# Fitting a nanobody to a ShKT domain-containing protein

The surface this nanobody covers is mostly helical, a patch where exposed leucine and tryptophan side chains lie beside acidic and small polar residues, with loops at its edges. It belongs to a ShKT domain-containing protein from unclassified Deltaproteobacteria.

The target sequence is: MLLGGSQKSAEQVVVSERSKIHGIAQSLGLSDGTAAMVSGATRHSCLETCQLKDDLCRSSDTICDIAKQHHDAEFSDTCLWASTLCTEAKDSCRRCEP

The starting nanobody, 123 residues long, is: QVQLQESGGGLVQAGGSLRLTCALSERISGRYRLGWFRQPPGKEREFVASLYWDIDITHYTDSVKGRFTISRDNAENTLYLQMNSLKTEDTAVYYCAAAVVRPGRPASEWDYWGQGTQVTVSS

Here is the predicted structure of the unmutated complex.
Amino acid sequence: MLLGGSQKSAEQVVVSERSKIHGIAQSLGLSDGTAAMVSGATRHSCLETCQLKDDLCRSSDTICDIAKQHHDAEFSDTCLWASTLCTEAKDSCRRCEP
Amino acid sequence: QVQLQESGGGLVQAGGSLRLTCALSERISGRYRLGWFRQPPGKEREFVASLYWDIDITHYTDSVKGRFTISRDNAENTLYLQMNSLKTEDTAVYYCAAAVVRPGRPASEWDYWGQGTQVTVSS
Repeated sequence: MLLGGSQKSAEQVVVSERSKIHGIAQSLGLSDGTAAMVSGATRHSCLETCQLKDDLCRSSDTICDIAKQHHDAEFSDTCLWASTLCTEAKDSCRRCEP
Repeated sequence: QVQLQESGGGLVQAGGSLRLTCALSERISGRYRLGWFRQPPGKEREFVASLYWDIDITHYTDSVKGRFTISRDNAENTLYLQMNSLKTEDTAVYYCAAAVVRPGRPASEWDYWGQGTQVTVSS
């Protein structure tokens, strides 16, 4: 399924998903290489951490699908940023499980 | 601090092939994109191709699509540009480049540059 078929629609989806990822990453205390990302971290149960990881990584997949469909450098940068945070979220979920 | 070193340039006849190599001083992963640029004689440096190391995304300028291929070798920490079906207008100094990807940063900004390798395509 194509997401954000027009350039304008694709930009709107990417902005929305990026904002969602930012909020989840901040909540989980993940780092994209900046100190600002950790300032809003909250405590989560293991189940909540892994559910947030699923949500973050789904948003990342959406951005990366759009980047591949539109061949746009700004979308590709956003995809790489999101993918890196998805990896960090997966590590957080894994560390939470015994 | 990433250091980049190009090699593999030279003189080749039109229709020929060359493979450029960019050695990286350290392993690049995560938030980095890599690319090739070229500066034709008397012209501004222009984008050729880019590779996002971890997400399998590549971009090419229109004039090289189907002829050039950007690729990588993680084991050797090396970026390549395979140039096939070369034309005289491909004559340029070719540069390897790298950038850290950050939110709000234009995708046109690049942080690290090699010193360049000359490619000359004769008719």

Every structure and every effect on binding here is computed by a model, not measured. Residues are numbered sequentially along each chain, not by an antibody scheme.

At the start, all three of the nanobody's binding loops reach the target. In CDR1, Arg33 forms a salt bridge with the target's Asp77. CDR2 lays Tyr52, Ile55, Ile57 and His59 along the target's stretch from Lys68 to Leu80, while CDR3 contributes Val101, Pro103 and Ala107. Each mutant makes one swap in the nanobody and is compared with the best design so far.

## 1. Tryptophan 110 to tyrosine

With tryptophan 110 swapped to tyrosine, interaction with the target is predicted to be essentially unaffected. Neither ring makes a lasting contact with the target from this CDR3 position, which probably explains the indifference. Trp110 stays.

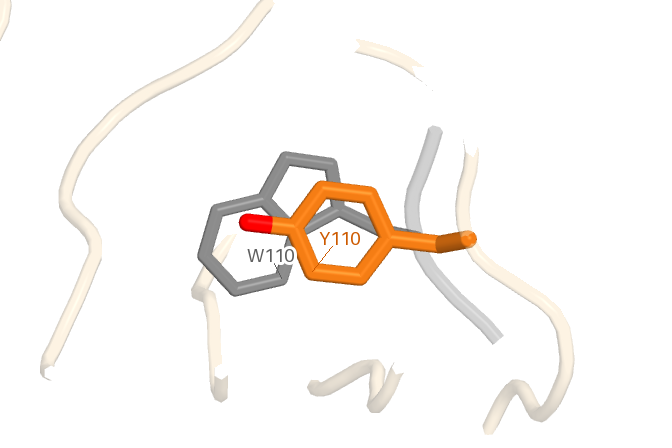
Tryptophan 110 to tyrosine, with the old side chain gray and the new one orange; target residues, blue in these close-ups, are too distant to appear here. Only one of the repeated predictions is pictured each time, with dashes for its possible hydrogen bonds; the discussion ignores those that don't recur across predictions.

## 2. Valine 101 to leucine

Valine 101 to leucine makes for a far worse predicted binder. Val101, in CDR3, rests against the target's Asp77 and Leu80, and with leucine the model cannot place the nanobody reliably. Leucine is also hydrophobic, but it is longer and branches farther from the backbone, so the trouble may be shape. Valine is kept.

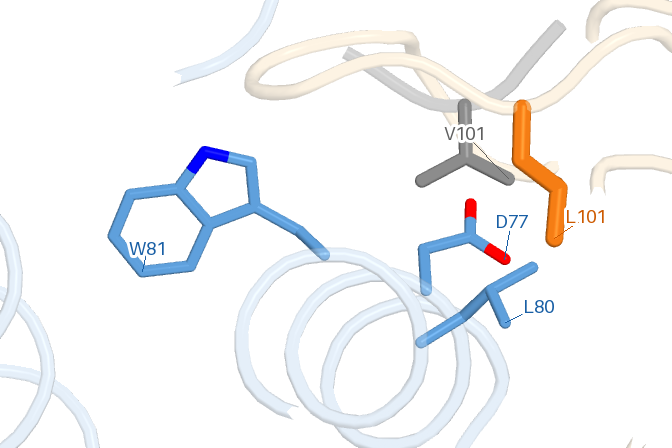
Valine 101 to leucine, beside the target's Asp77, Leu80 and Trp81.

## 3. Proline 106 to valine

The complex bearing proline 106 to valine is expected to be about as tight as that of the best design so far. Both residues only graze the target's Glu74 and Asp77, and CDR3 does not seem to need proline's rigidity here. The swap is dropped.

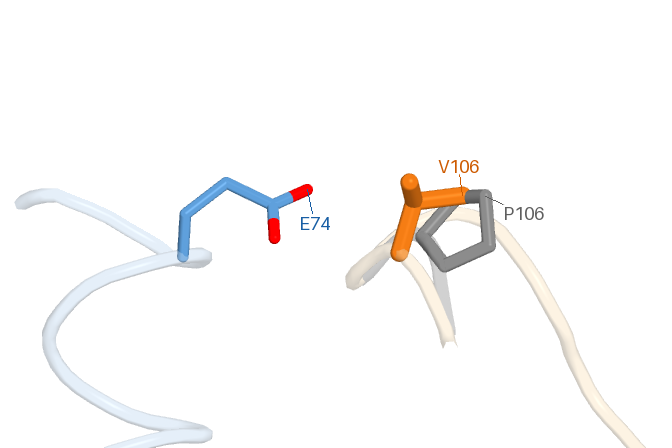
Proline 106 to valine, near the target's Glu74.

## 4. Isoleucine 57 to valine

Modelled binding by the isoleucine 57 to valine mutant trails far behind that of the best design so far. Ile57, in CDR2, lies against the target's Lys68, Ser76 and Cys79, whereas the mutant has no dependable bound arrangement. Valine is one carbon smaller, so that extra reach may be needed to fill the space between these residues. Isoleucine remains.

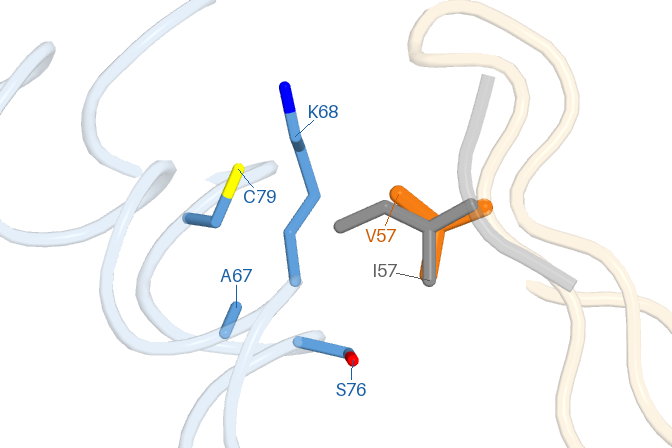
Isoleucine 57 to valine, with the target's Ala67, Lys68, Ser76 and Cys79.

## 5. Isoleucine 55 to valine

The prediction is that isoleucine 55 to valine strengthens binding. This CDR2 residue touches the target's Cys79 and Leu80 both before and after, and elsewhere the nanobody's Val101 gains contact with the target's Trp81.

That new contact also appears in the tryptophan 110 mutant without benefit, so the contacts alone do not explain the gain. Perhaps the smaller side chain lets the loop settle more comfortably against the helix. Val55 is carried forward in the new best design so far.

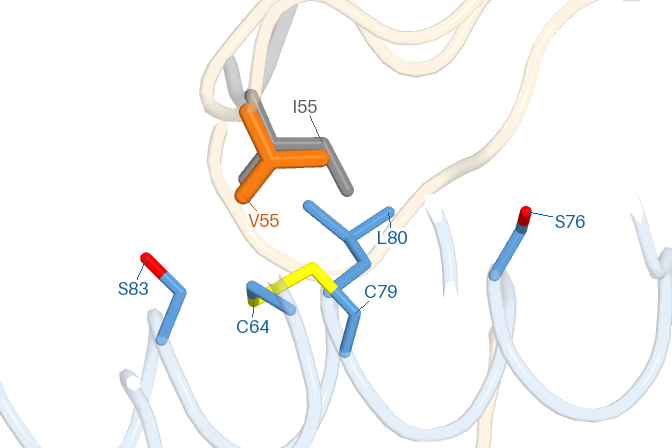
Isoleucine 55 to valine, among the target's Cys64, Ser76, Cys79, Leu80 and Ser83.

## 6. Glycine 30 to valine

Glycine 30 to valine is classed as neutral for predicted affinity. The backbone of Gly30, in CDR1, hydrogen-bonds to the target's Thr84, while valine holds no persistent contact. That bond apparently contributes little. Glycine stays, since the swap brings no advantage.

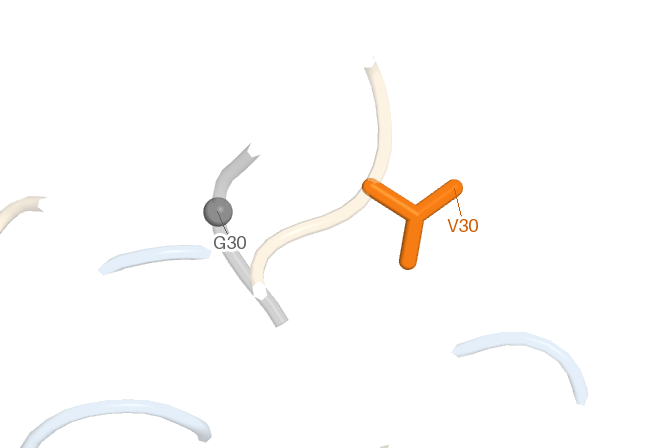
Glycine 30 to valine, with the old binder laid onto the new pose and no target residue near enough to draw.

## 7. Valine 101 to phenylalanine

With valine 101 swapped to phenylalanine, interaction with the target is predicted to be strongly disfavoured. Val101 now nestles against the target's Asp77, Leu80 and Trp81, and the mutant yields no trustworthy complex. An aromatic ring can pair well with tryptophan, but, as with leucine, there is probably too little room. The swap is discarded.

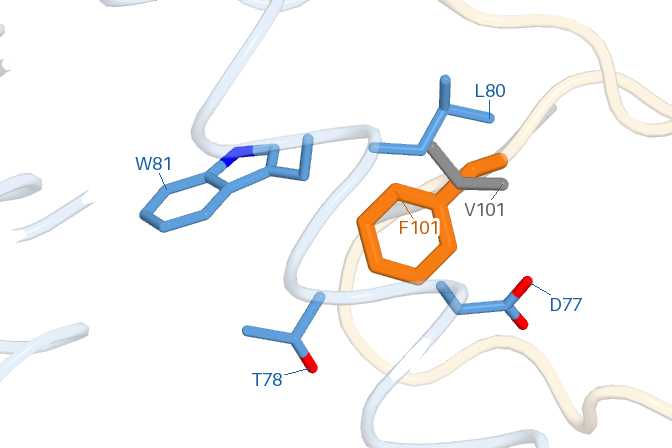
Valine 101 to phenylalanine, beside the target's Asp77, Thr78, Leu80 and Trp81.

## 8. Alanine 107 to proline

Alanine 107 to proline makes for a largely unchanged binder in the model. Either residue sits against the target's Ala73 and Glu74, but proline loses the backbone hydrogen bond to Glu74, consistent with its lack of an amide hydrogen. The bond may be minor, or a stiffer CDR3 may offset its loss. Alanine is retained.

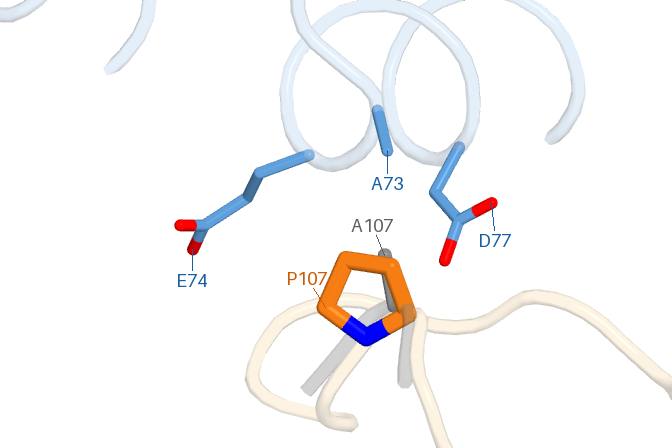
Alanine 107 to proline, with the target's Ala73, Glu74 and Asp77.

## 9. Tyrosine 52 to arginine

The complex bearing tyrosine 52 to arginine is expected to be far looser than that of the best design so far. Tyr52, in CDR2, spreads across the target's Ser76, Asp77 and Leu80 and hydrogen-bonds to Asp77. With arginine, the model finds no convincing way to seat the nanobody.

A positive charge near an aspartate can look attractive, but the nanobody's Arg33 already pairs with Asp77. A second arginine may crowd that pairing while giving up the ring's broad packing surface. Tyrosine stays.

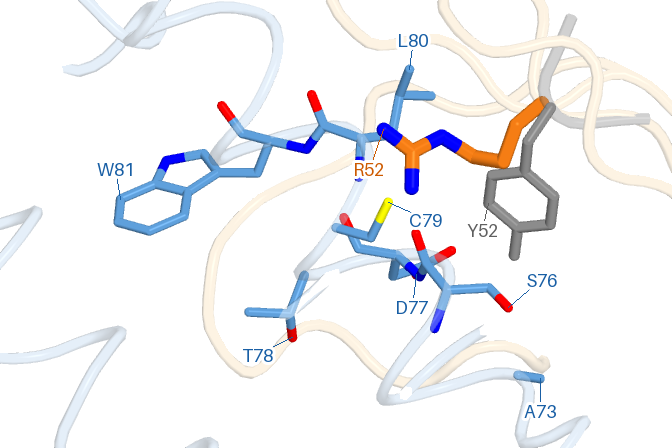
The tyrosine 52 to arginine mutant laid onto the earlier design's pose, with target residues including Ser76, Asp77 and Leu80.

## 10. Arginine 102 to lysine

Computed binding by the arginine 102 to lysine mutant resembles that of the best design so far. Arg102, in CDR3, leans on Thr34 in a target loop. Lysine keeps the charge but loses steady contact, which suggests that this touch carries little weight. The swap is not kept.

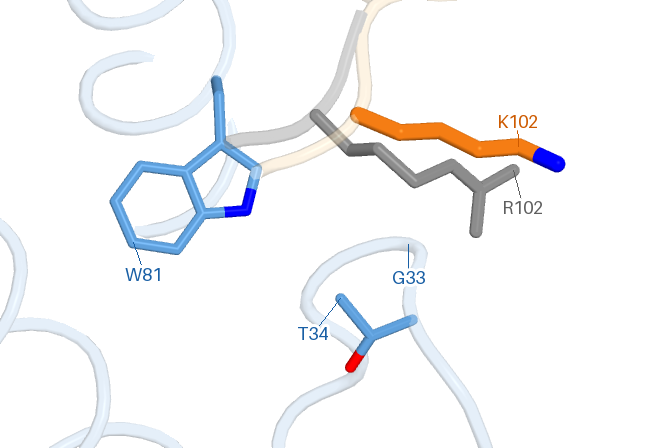
Arginine 102 to lysine, near the target's Gly33, Thr34 and Trp81.

## 11. Valine 101 to tyrosine

The prediction is that valine 101 to tyrosine greatly weakens binding. Valine's fit against the target's Asp77, Leu80 and Trp81 again gives way to an uncertain placement. A hydroxyl could in principle bond to Asp77, but the shared result for leucine, phenylalanine and tyrosine points to a limit on size. Val101 remains.

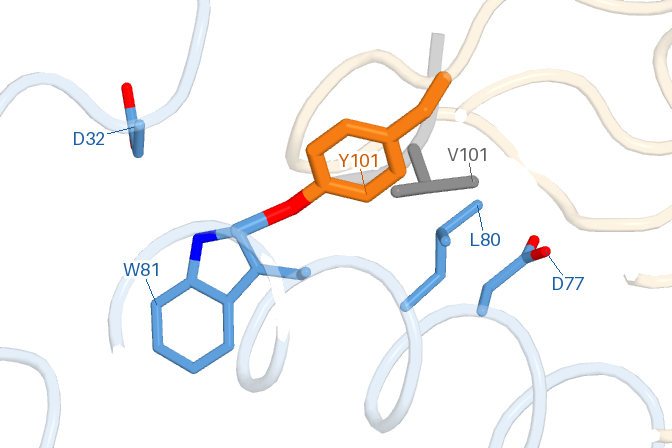
Valine 101 to tyrosine, with the target's Asp32, Asp77, Leu80 and Trp81.

## 12. Arginine 105 to tyrosine

Arginine 105 to tyrosine falls in the neutral class for predicted affinity. Both side chains merely skim the target's Glu74 and Asp77. Although those residues are acidic, this CDR3 arginine forms no steady salt bridge with them, which may be why its charge is dispensable. The design is left as it is.

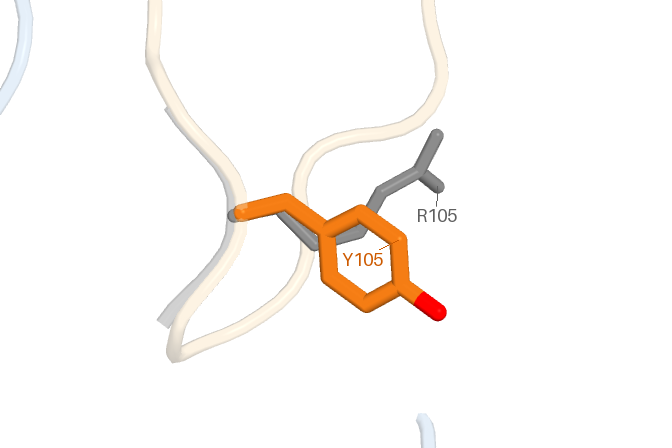
Arginine 105 to tyrosine, with no target residue close enough to show.

## 13. Proline 103 to tyrosine

With proline 103 swapped to tyrosine, interaction with the target is predicted to be favoured. Pro103, in CDR3, touches only the target's Trp81. Tyrosine keeps that contact, reaches the target's Arg18 and His22, and makes a backbone hydrogen bond to its Asp32. The nanobody's Ala107 also gains contact with the target's Asp77.

A flat aromatic ring suits the planar groups of arginine, histidine and tryptophan, and replacing proline frees a backbone amide. Either or both could account for the gain. Tyr103 joins Val55 in the best design so far.

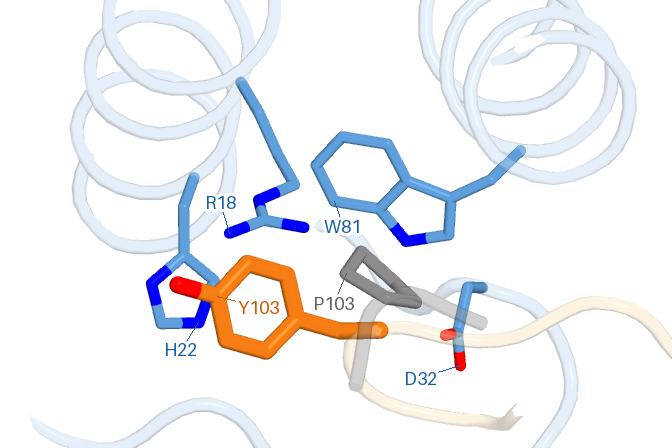
Proline 103 to tyrosine, among the target's Arg18, His22, Asp32 and Trp81.

## 14. Tyrosine 52 to phenylalanine

Tyrosine 52 to phenylalanine makes for a worse predicted binder. The ring still covers the target's Ser76, Asp77 and Leu80, but the hydrogen bond to Asp77 disappears with the hydroxyl. That bond is the likely cost, and the steeper loss with arginine suggests that the ring matters too. Tyr52 is kept.

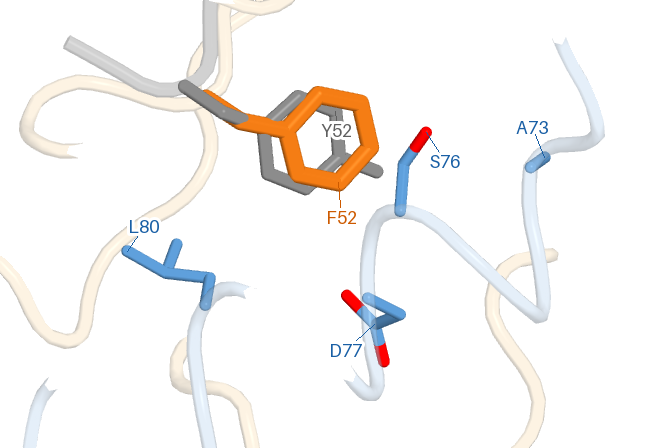
Tyrosine 52 to phenylalanine, beside the target's Ala73, Ser76, Asp77 and Leu80.

## 15. Aspartate 54 to serine

The complex bearing aspartate 54 to serine is expected to differ little in strength from that of the best design so far. Either residue just brushes the target's Leu80, so the negative charge at this CDR2 position seems neither to help nor to hinder. Aspartate stays.

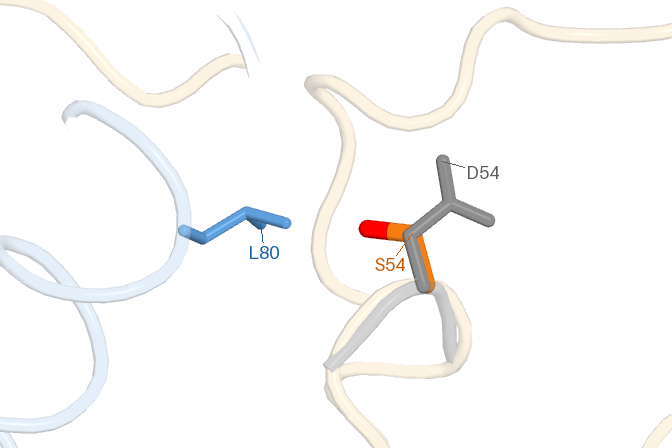
Aspartate 54 to serine, near the target's Leu80.

## 16. Serine 108 to threonine

Modelled binding by the serine 108 to threonine mutant roughly matches that of the best design so far. This CDR3 position has only glancing contact with the target's Glu74, and the added methyl group finds no new partner. The swap is set aside.

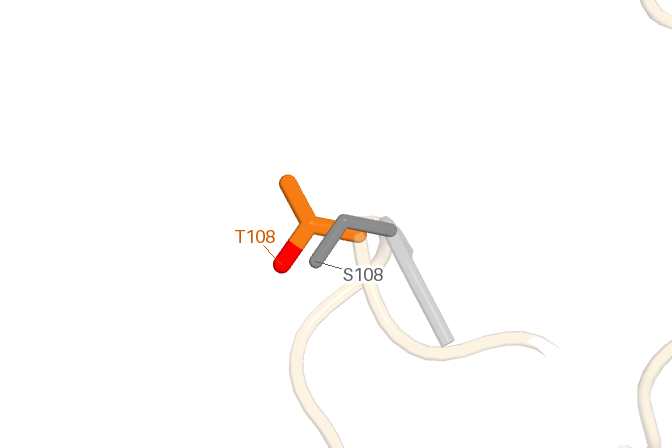
Serine 108 to threonine, with no target residue within drawing range.

## The final design

The best design overall carries two swaps, isoleucine 55 to valine and proline 103 to tyrosine. It is predicted to bind far better than the starting nanobody, and its interface is modelled with confidence.

Its sequence is: QVQLQESGGGLVQAGGSLRLTCALSERISGRYRLGWFRQPPGKEREFVASLYWDVDITHYTDSVKGRFTISRDNAENTLYLQMNSLKTEDTAVYYCAAAVVRYGRPASEWDYWGQGTQVTVSS

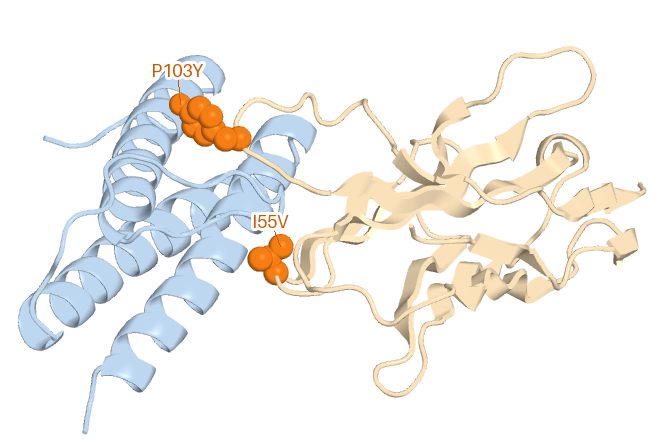
The whole final complex, with the target pale blue, the nanobody pale orange and the side chains that differ from the start as orange spheres.

## What this target wants from a binder

The predictions favour a close fit around the target's helical Ser76, Asp77, Cys79, Leu80 and Trp81. On the nanobody, that means a tyrosine at 52, with its ring for packing and its hydroxyl for Asp77, and hydrophobic residues sized to each site: valine at 55, the longer isoleucine at 57 and a compact valine at 101. The nanobody's Arg33 and His59 add a salt bridge to Asp77 and a hydrogen bond to Ser76, though no swap tests them. There is room to grow at position 103, where tyrosine extends the interface to the target's Arg18 and His22.

The same predictions argue against enlarging position 101, shortening 57, or trading Tyr52 for arginine or phenylalanine. The swaps tried at 30, 102, 107 and the scarcely engaged positions 54, 105, 106, 108 and 110 make little difference. What the model rewards is a precisely sized core with an aromatic side chain reaching out at its edge.